The starting design is a 63-residue minibinder directed at a bacterial DEAD box helicase DbpA/CsdA RNA-binding domain-containing protein, of which the sequence used here may be a single domain.

Target sequence: MVRIYIAAGRRMGIRPADLVGAIANEAKVNPRGIGDIEIADGFSLVELPECDADRVVQALSGATMRGRKVAVRRDDGRTRQR

Starting design: MEANIFRYRDAEGRVYYVAIFMNPSELSERDIRRLAEMLMRMFGAKRARVEVDRGVVIIYLEQ

The two are predicted to dock like this:
Amino acid sequence: MVRIYIAAGRRMGIRPADLVGAIANEAKVNPRGIGDIEIADGFSLVELPECDADRVVQALSGATMRGRKVAVRRDDGRTRQR
Amino acid sequence: MEANIFRYRDAEGRVYYVAIFMNPSELSERDIRRLAEMLMRMFGAKRARVEVDRGVVIIYLEQ
């Protein structure tokens, strides 16, 4: 399992349903594989199987959430600034 | 019916068990309420909060 970083959080109105729906619908990844979710004020972290992570990052890059374009990348644990 | 259960941490650092049901068109509002009550008992939660959005039902189990 690895985590992906999404540059959208509570400040933008992000809820778990938004993240799960985007992953399932945009990346066509089985939502059963989604692990822990964290939603901070300015970002979110989602655990995914490593085999799905790059597909999700690629598919969600350039996608919009709540009407805004958001950055998505694999989380290396060193970029969690709020 | 498929249900995913995972841990969710909010911006205040509170941790919930969250159940997500995809494609819930077969579930009535009563069915969802009954599921929430069952999950509360299973996980020892004091409250359940339900959100419905875009064909997804989310049940937050709060201690």

All structures and changes in binding described here are computed, not measured.

The binder's first strand pairs with a target strand, with backbone hydrogen bonds joining binder Arg7, Arg9 and the loop residue Ala11 to target Ile37 and Ile39. Beside this pairing, binder Phe6, Tyr8, Ile20, Ile58 and Tyr60 cover a nonpolar surface formed by target Pro16, Ala17, Val20, Ile37 and Ile39. At the margins, binder Glu12 and Glu51 form salt bridges with target Arg10 and Arg15, respectively. Each variant is made from, and compared with, the best design so far, called the working design.

## Variant 1: A3I

Binder Ala3, in the first strand, has no lasting contact with the target. A3I seems to leave predicted affinity intact, and the working design is unchanged. Isoleucine finds no steady partner either, so its extra nonpolar surface probably goes unused.

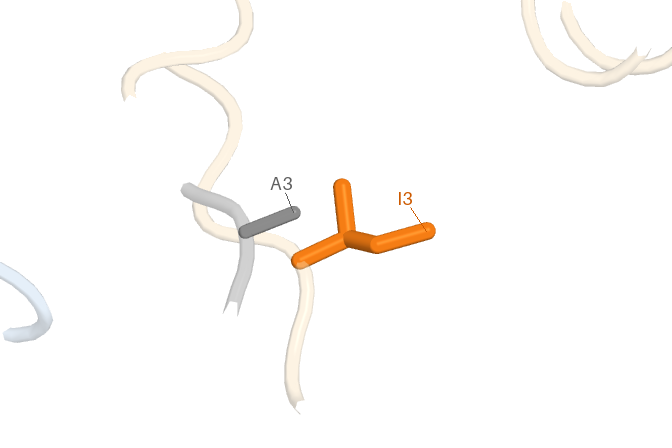
A3I is shown with the old side chain gray and the new one orange; target residues, blue in close-ups, are too distant to appear. Only one of the repeated predictions is pictured each time, with dashes for its possible hydrogen bonds; some don't hold up in repeat predictions, and the text doesn't count them.

## Variant 2: A3L and N4Y

Leucine replaces binder Ala3, and tyrosine replaces Asn4, which rests against target Arg32. The double change seems to help predicted binding greatly, and both mutations enter the working design.

Tyr4 lies against target Pro31 and Arg32, and the Leu3 backbone hydrogen-bonds to Arg32. Further along, binder Arg9 gains a salt bridge with target Glu38, while binder Val18 and Ile20 reach target Pro16. An aromatic ring plausibly suits the proline ring and the arginine's aliphatic stem, although this variant cannot divide the credit between its mutations.

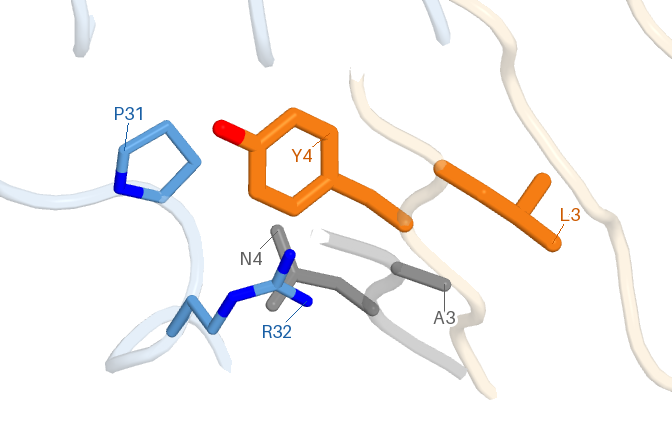
A3L and N4Y are shown with target Pro31 and Arg32.

## Variant 3: V56M

Binder Val56, in the fourth strand, only grazes target Ala17. With V56M applied, binding is predicted to be sharply reduced, and valine stays. Methionine meets Ala17 more fully, but binder Ile20 loses that residue and binder Arg9 loses its bridge to target Glu38. Binder Asp53 also approaches the like-charged target Asp18. The longer side chain may crowd this region and shift its neighbors.

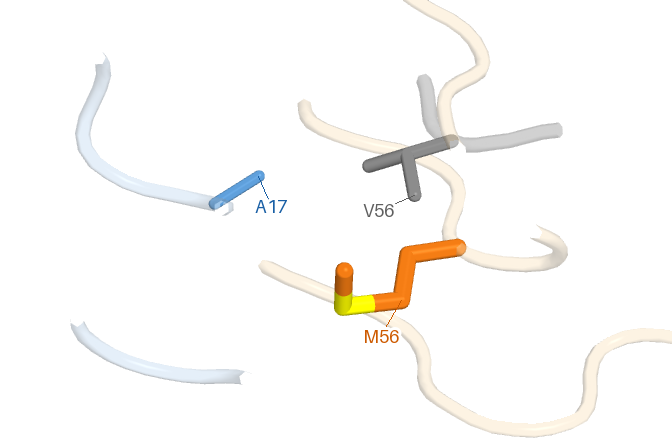
V56M is shown with target Ala17.

## Variant 4: V18W

Binder Val18, in the second strand, sits against target Pro16. The computed effect of V18W is highly unfavorable for binding, and the mutation is dropped. The complex cannot be modelled reliably, so no new contacts can be described. Tryptophan is probably too large for the space that valine occupies.

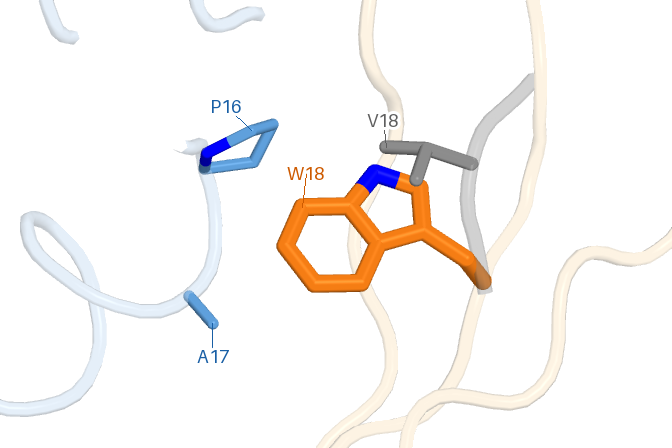
V18W is shown with target Pro16 and Ala17.

## Variant 5: Y4I

Binder Tyr4 covers target Pro31 and Arg32. Predicted binding strength for the Y4I variant is far lower than for the working design, which keeps its tyrosine.

Isoleucine reaches only Pro31. Binder Phe6 also parts from target Ile34, Val18 from target Pro16, and Arg9 loses its bridge to target Glu38. This single mutation isolates the value of Tyr4 and suggests that a short, branched side chain cannot span the surface covered by the ring.

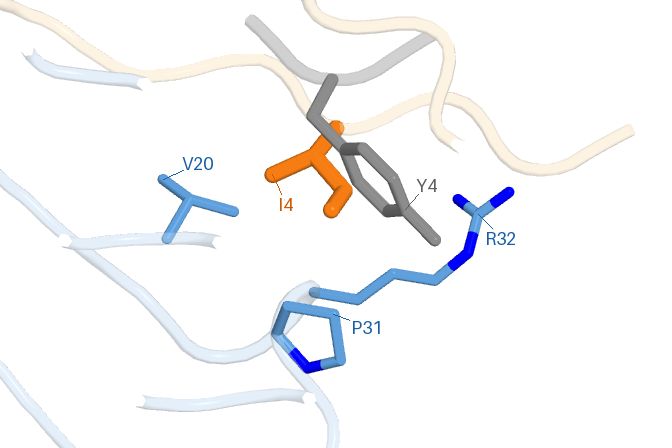
Y4I is shown with target Val20, Pro31 and Arg32.

## Variant 6: Y4T and V15T

Threonine replaces both binder Tyr4, the partner of target Pro31 and Arg32, and binder Val15, a second-strand residue with no stable target contact. The pair seems to diminish predicted affinity severely and is discarded. No dependable binding arrangement emerges. Loss of the ring is a likely cause, given Y4I, but an effect of V15T on the binder's fold cannot be excluded.

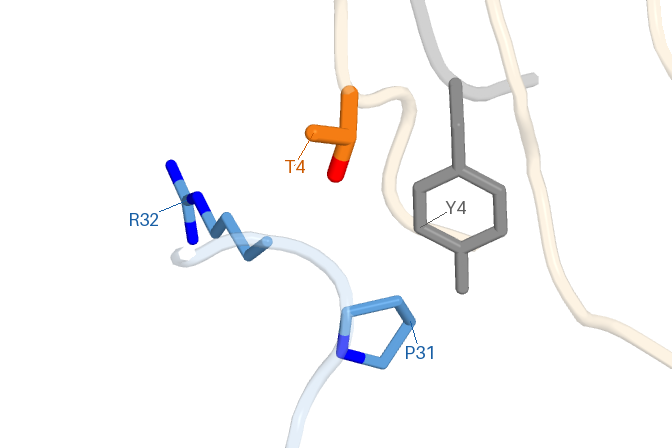
Y4T is shown with target Pro31 and Arg32.

## Variant 7: D53W

Binder Asp53, in the third strand, lies against target Arg15 and forms a salt bridge with it. The D53W change seems to hurt modelled binding badly, so aspartate remains.

Tryptophan spreads across target Arg15, Ala17 and Asp18, but cannot pair with a charge, and the bridge from binder Arg9 to target Glu38 also disappears. A bulky ring appears poorly suited to this charged edge, even though it touches more of it.

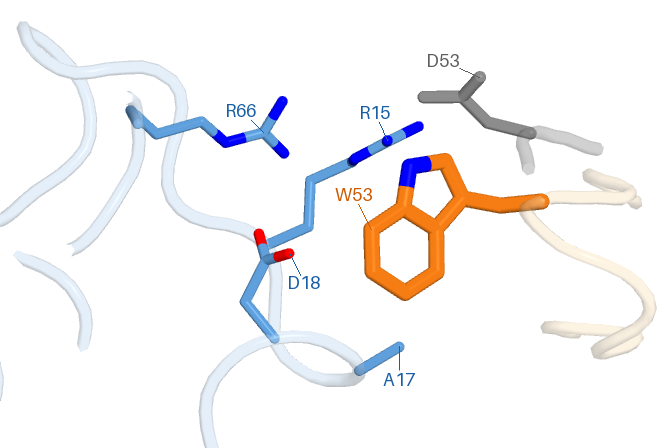
D53W is shown with target Arg15, Ala17, Asp18 and Arg66.

## Variant 8: I58T

Binder Ile58, in the fourth strand, contacts target Arg15 and Ala17. With I58T applied, binding is predicted to be enhanced, and the mutation joins the working design.

Threonine merely brushes Ala17. Binder Leu3 loses its hydrogen bond to target Arg32, and binder Asp53 moves near target Asp18, so the contacts do not explain the gain. A smaller, more polar residue may simply be easier to accommodate beside the target helix.

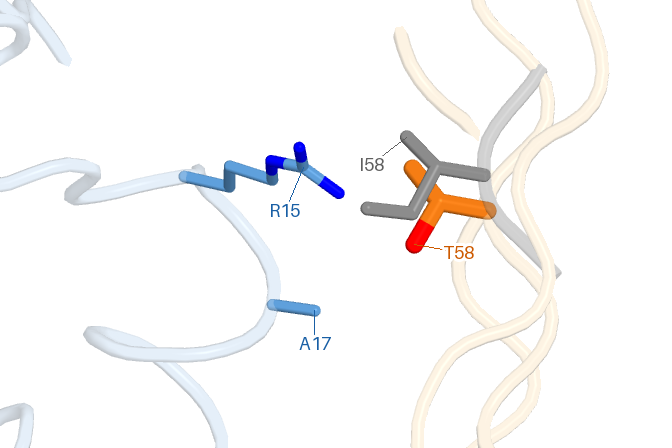
I58T is shown with target Arg15 and Ala17.

## Variant 9: Y8I

Binder Tyr8 projects from the first strand onto target Pro16, Ile37 and Ile39. The predicted effect of Y8I is unfavorable for binding, and tyrosine is retained.

Isoleucine touches the same residues, but binder Ala11 separates from target Arg10 and binder Arg54 loses a salt bridge with target Asp18. The broad ring probably fills the space between the target's helix and strand more completely.

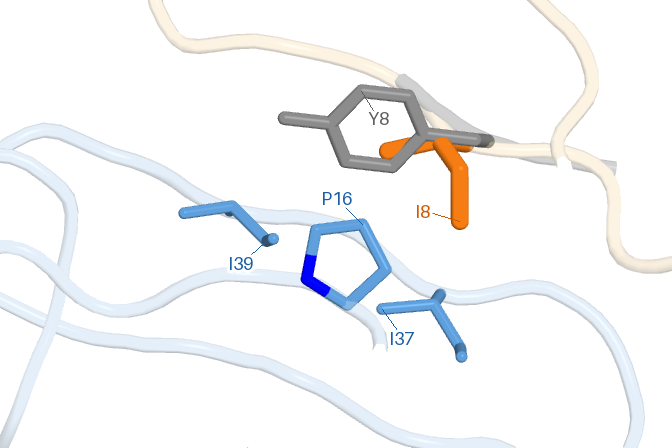
Y8I is shown with target Pro16, Ile37 and Ile39.

## Variant 10: F6K and E12Q

Binder Phe6 rests on target Val20, Ile34 and Ile37, while binder Glu12 pairs with target Arg10. Computed binding strength with F6K and E12Q is lower than for the working design, and neither is kept.

Lys6 hydrogen-bonds to the backbone of target Pro31 and Ile34 and still touches both isoleucines, but leaves Val20. Gln12 has no persistent partner. Either placing a charge on a nonpolar patch or removing the salt bridge could account for the decline.

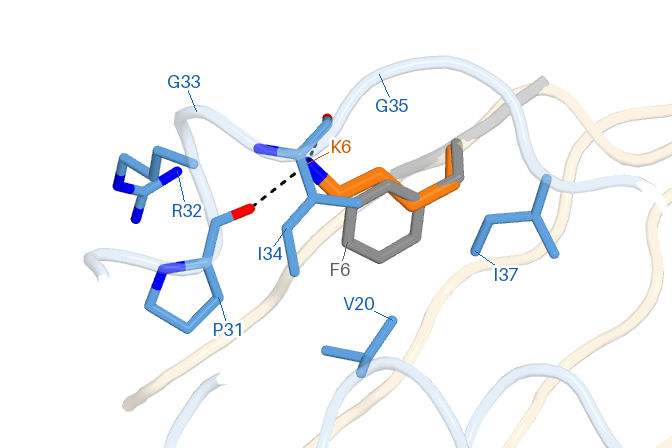
F6K is shown with nearby target residues, including Val20, Pro31, Ile34 and Ile37.

## Variant 11: D53N and Y60N

Asparagine replaces binder Asp53, now near the like-charged target Asp18, and binder Tyr60, which leans on target Pro16 from the fourth strand. Together they seem to diminish predicted affinity greatly, and the working design stands.

Asn53 makes only glancing contact with target Arg66, as does Asn60 with target Arg15, and binder Arg54 loses its bridge to target Asp18. Removing the ring from Pro16 may outweigh any relief of charge repulsion, though neither mutation is tested alone.

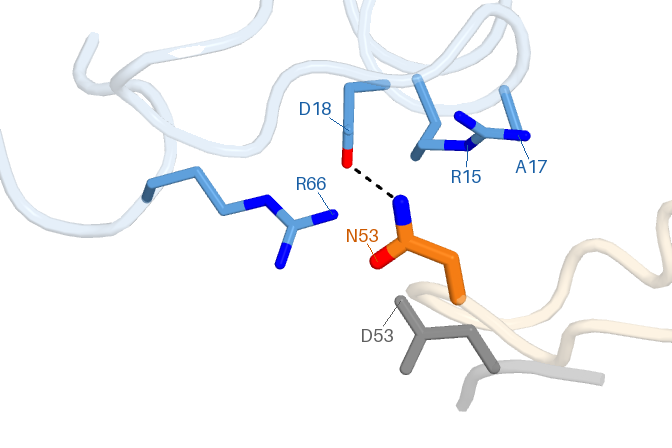
D53N is shown with target Arg15, Ala17, Asp18 and Arg66.

## Variant 12: V56M with Thr58

Binder Val56 still only skims target Ala17, but now has Thr58 as a strand neighbor. Here the V56M change seems to do little to predicted binding, and it is not adopted.

Methionine contacts target Ala17 and Gly21, and binder Met22 reaches target Ala24. Only I58T separates this sequence from variant 3, which suggests that threonine leaves room for methionine where isoleucine does not.

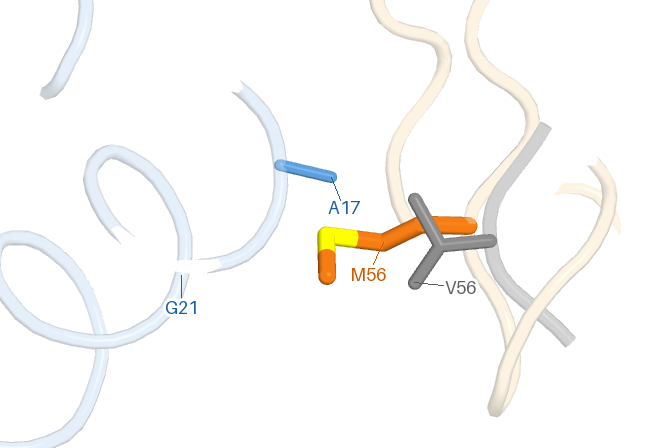
V56M is shown with target Ala17 and Gly21.

## Variant 13: P24A

Binder Pro24 lies in a loop and makes no sustained contact with the target. With P24A applied, binding is expected to be enhanced, and the mutation is carried forward.

The new alanine likewise has no steady partner. Binder Leu3 regains its hydrogen bond to target Arg32 and binder Asp53 moves away from target Asp18, while binder Glu51 and Arg54 lose their bridges to target Arg15 and Asp18. The benefit is presumably indirect, perhaps because a loop freed from proline's constraint lets the binder settle differently.

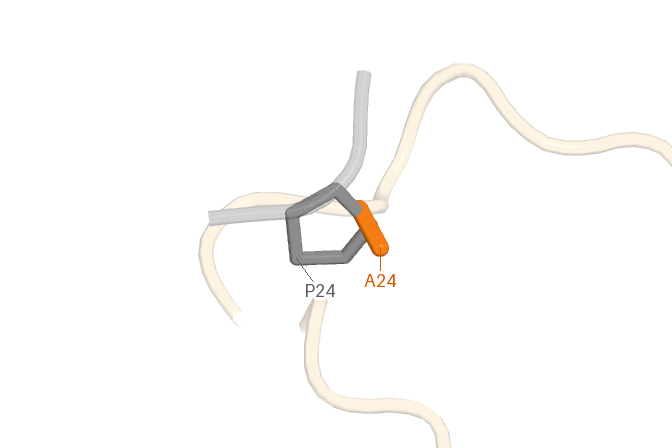
P24A is shown, with no target residue near enough to draw.

## Variant 14: V56M with Thr58 and Ala24

Binder Val56, in light contact with target Ala17, is replaced in the design carrying the altered loop. The computed effect of V56M is about neutral for binding, so valine stays.

Methionine again meets target Ala17 and Gly21, and binder Met22 meets target Ala24. Binder Glu51 recovers its bridge to target Arg15, but binder Leu3 loses its bond to target Arg32. These gains and losses may roughly cancel.

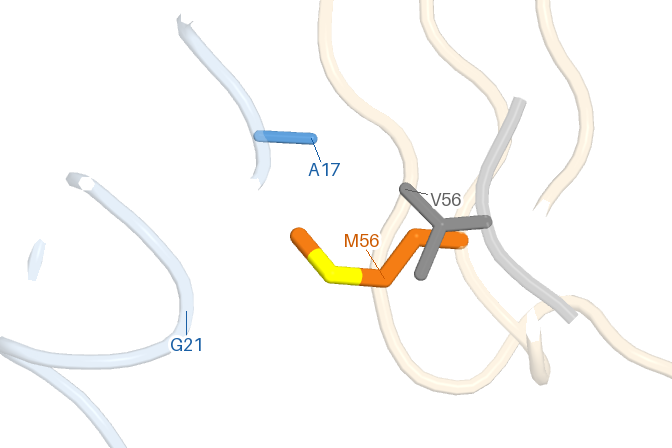
V56M is shown beside target Ala17 and Gly21.

## Variant 15: Y8I and A11M

Binder Tyr8 covers target Pro16, Ile37 and Ile39, while binder Ala11 touches target Arg10 and Ala40 and bonds to the Ile39 backbone. Predicted binding strength with Y8I and A11M is lower than for the working design, and both are set aside.

Ile8 keeps the tyrosine's partners. Met11 preserves the backbone bond and the Ala40 contact but exchanges Arg10 for target Asp41. The result resembles Y8I alone, suggesting that methionine does not compensate for the missing ring.

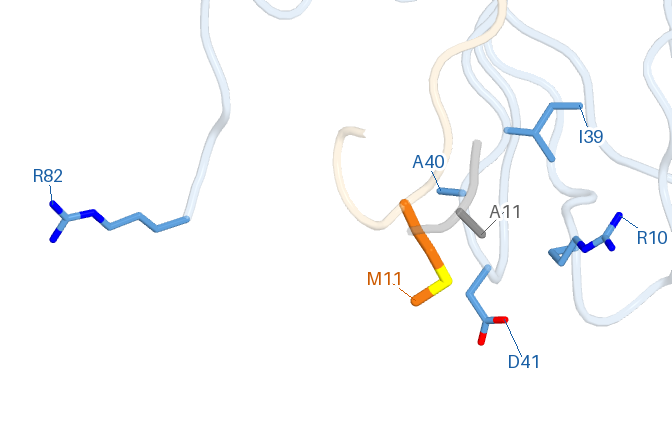
A11M is shown with target Arg10, Ile39, Ala40, Asp41 and Arg82.

## Variant 16: L3Y and F6N

Binder Leu3 bonds through its backbone to target Arg32, and binder Phe6 contacts target Val20, Ile34 and Ile37. L3Y and F6N together seem to diminish predicted affinity and are not retained.

Tyr3 keeps the backbone bond, which needs no particular side chain. Asn6 hydrogen-bonds to the backbone of target Ile34 and Gly35, but of the nonpolar contacts it preserves only Ile37. Position 6 is therefore the likelier source of the loss.

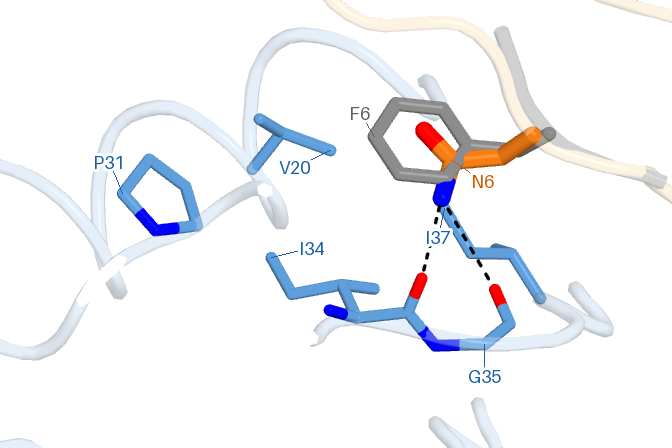
F6N is shown with target Val20, Pro31, Ile34, Gly35 and Ile37.

## Variant 17: F6N

Binder Phe6, lying over target Val20, Ile34 and Ile37, is now mutated alone. The F6N change seems to hurt predicted binding, and phenylalanine remains.

Asn6 makes the same contacts as in the preceding variant, and binder Tyr4 now reaches target Val20. F6N is thus sufficient for a decline. As with lysine, new hydrogen bonds apparently fail to replace the ring's nonpolar coverage.

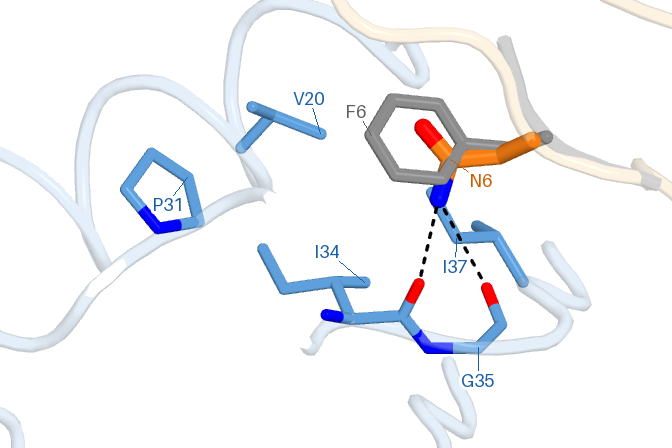
F6N is shown among target Val20, Pro31, Ile34, Gly35 and Ile37.

## The final design and the target's preferences

The best design is variant 13, which carries A3L, N4Y, P24A and I58T and is predicted to bind far better than the start.

Final design: MELYIFRYRDAEGRVYYVAIFMNASELSERDIRRLAEMLMRMFGAKRARVEVDRGVVTIYLEQ

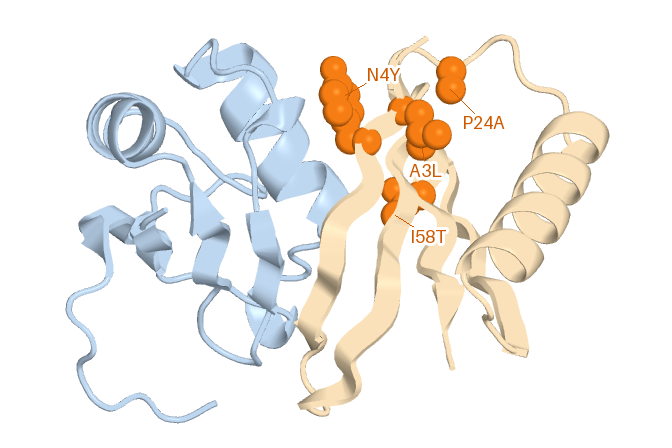
The final complex is shown with the target pale blue, the binder pale orange and the side chains that differ from the start as orange spheres.

The predictions favor a binder that pairs its backbone with target Ile37 and Ile39 through positions 7, 9 and 11 and presents a row of aromatic side chains alongside. Binder Tyr4 spans target Pro31 and Arg32, Phe6 covers target Val20, Ile34 and Ile37, and Tyr8 lies among target Pro16, Ile37 and Ile39. A compact Val18, with Ile20 and Tyr60, completes the binder's cover of target Pro16.

At the edges, the favored design matches charges, pairing binder Arg9 with target Glu38, Glu12 with target Arg10 and Asp53 with target Arg15, although the worth of each bridge is not isolated. The predictions also prefer threonine to isoleucine at binder position 58 and alanine to proline at 24. They disfavor smaller or nonaromatic replacements at 4, 6 and 8, tryptophan at 18 or 53, and methionine at 56 while isoleucine occupies 58.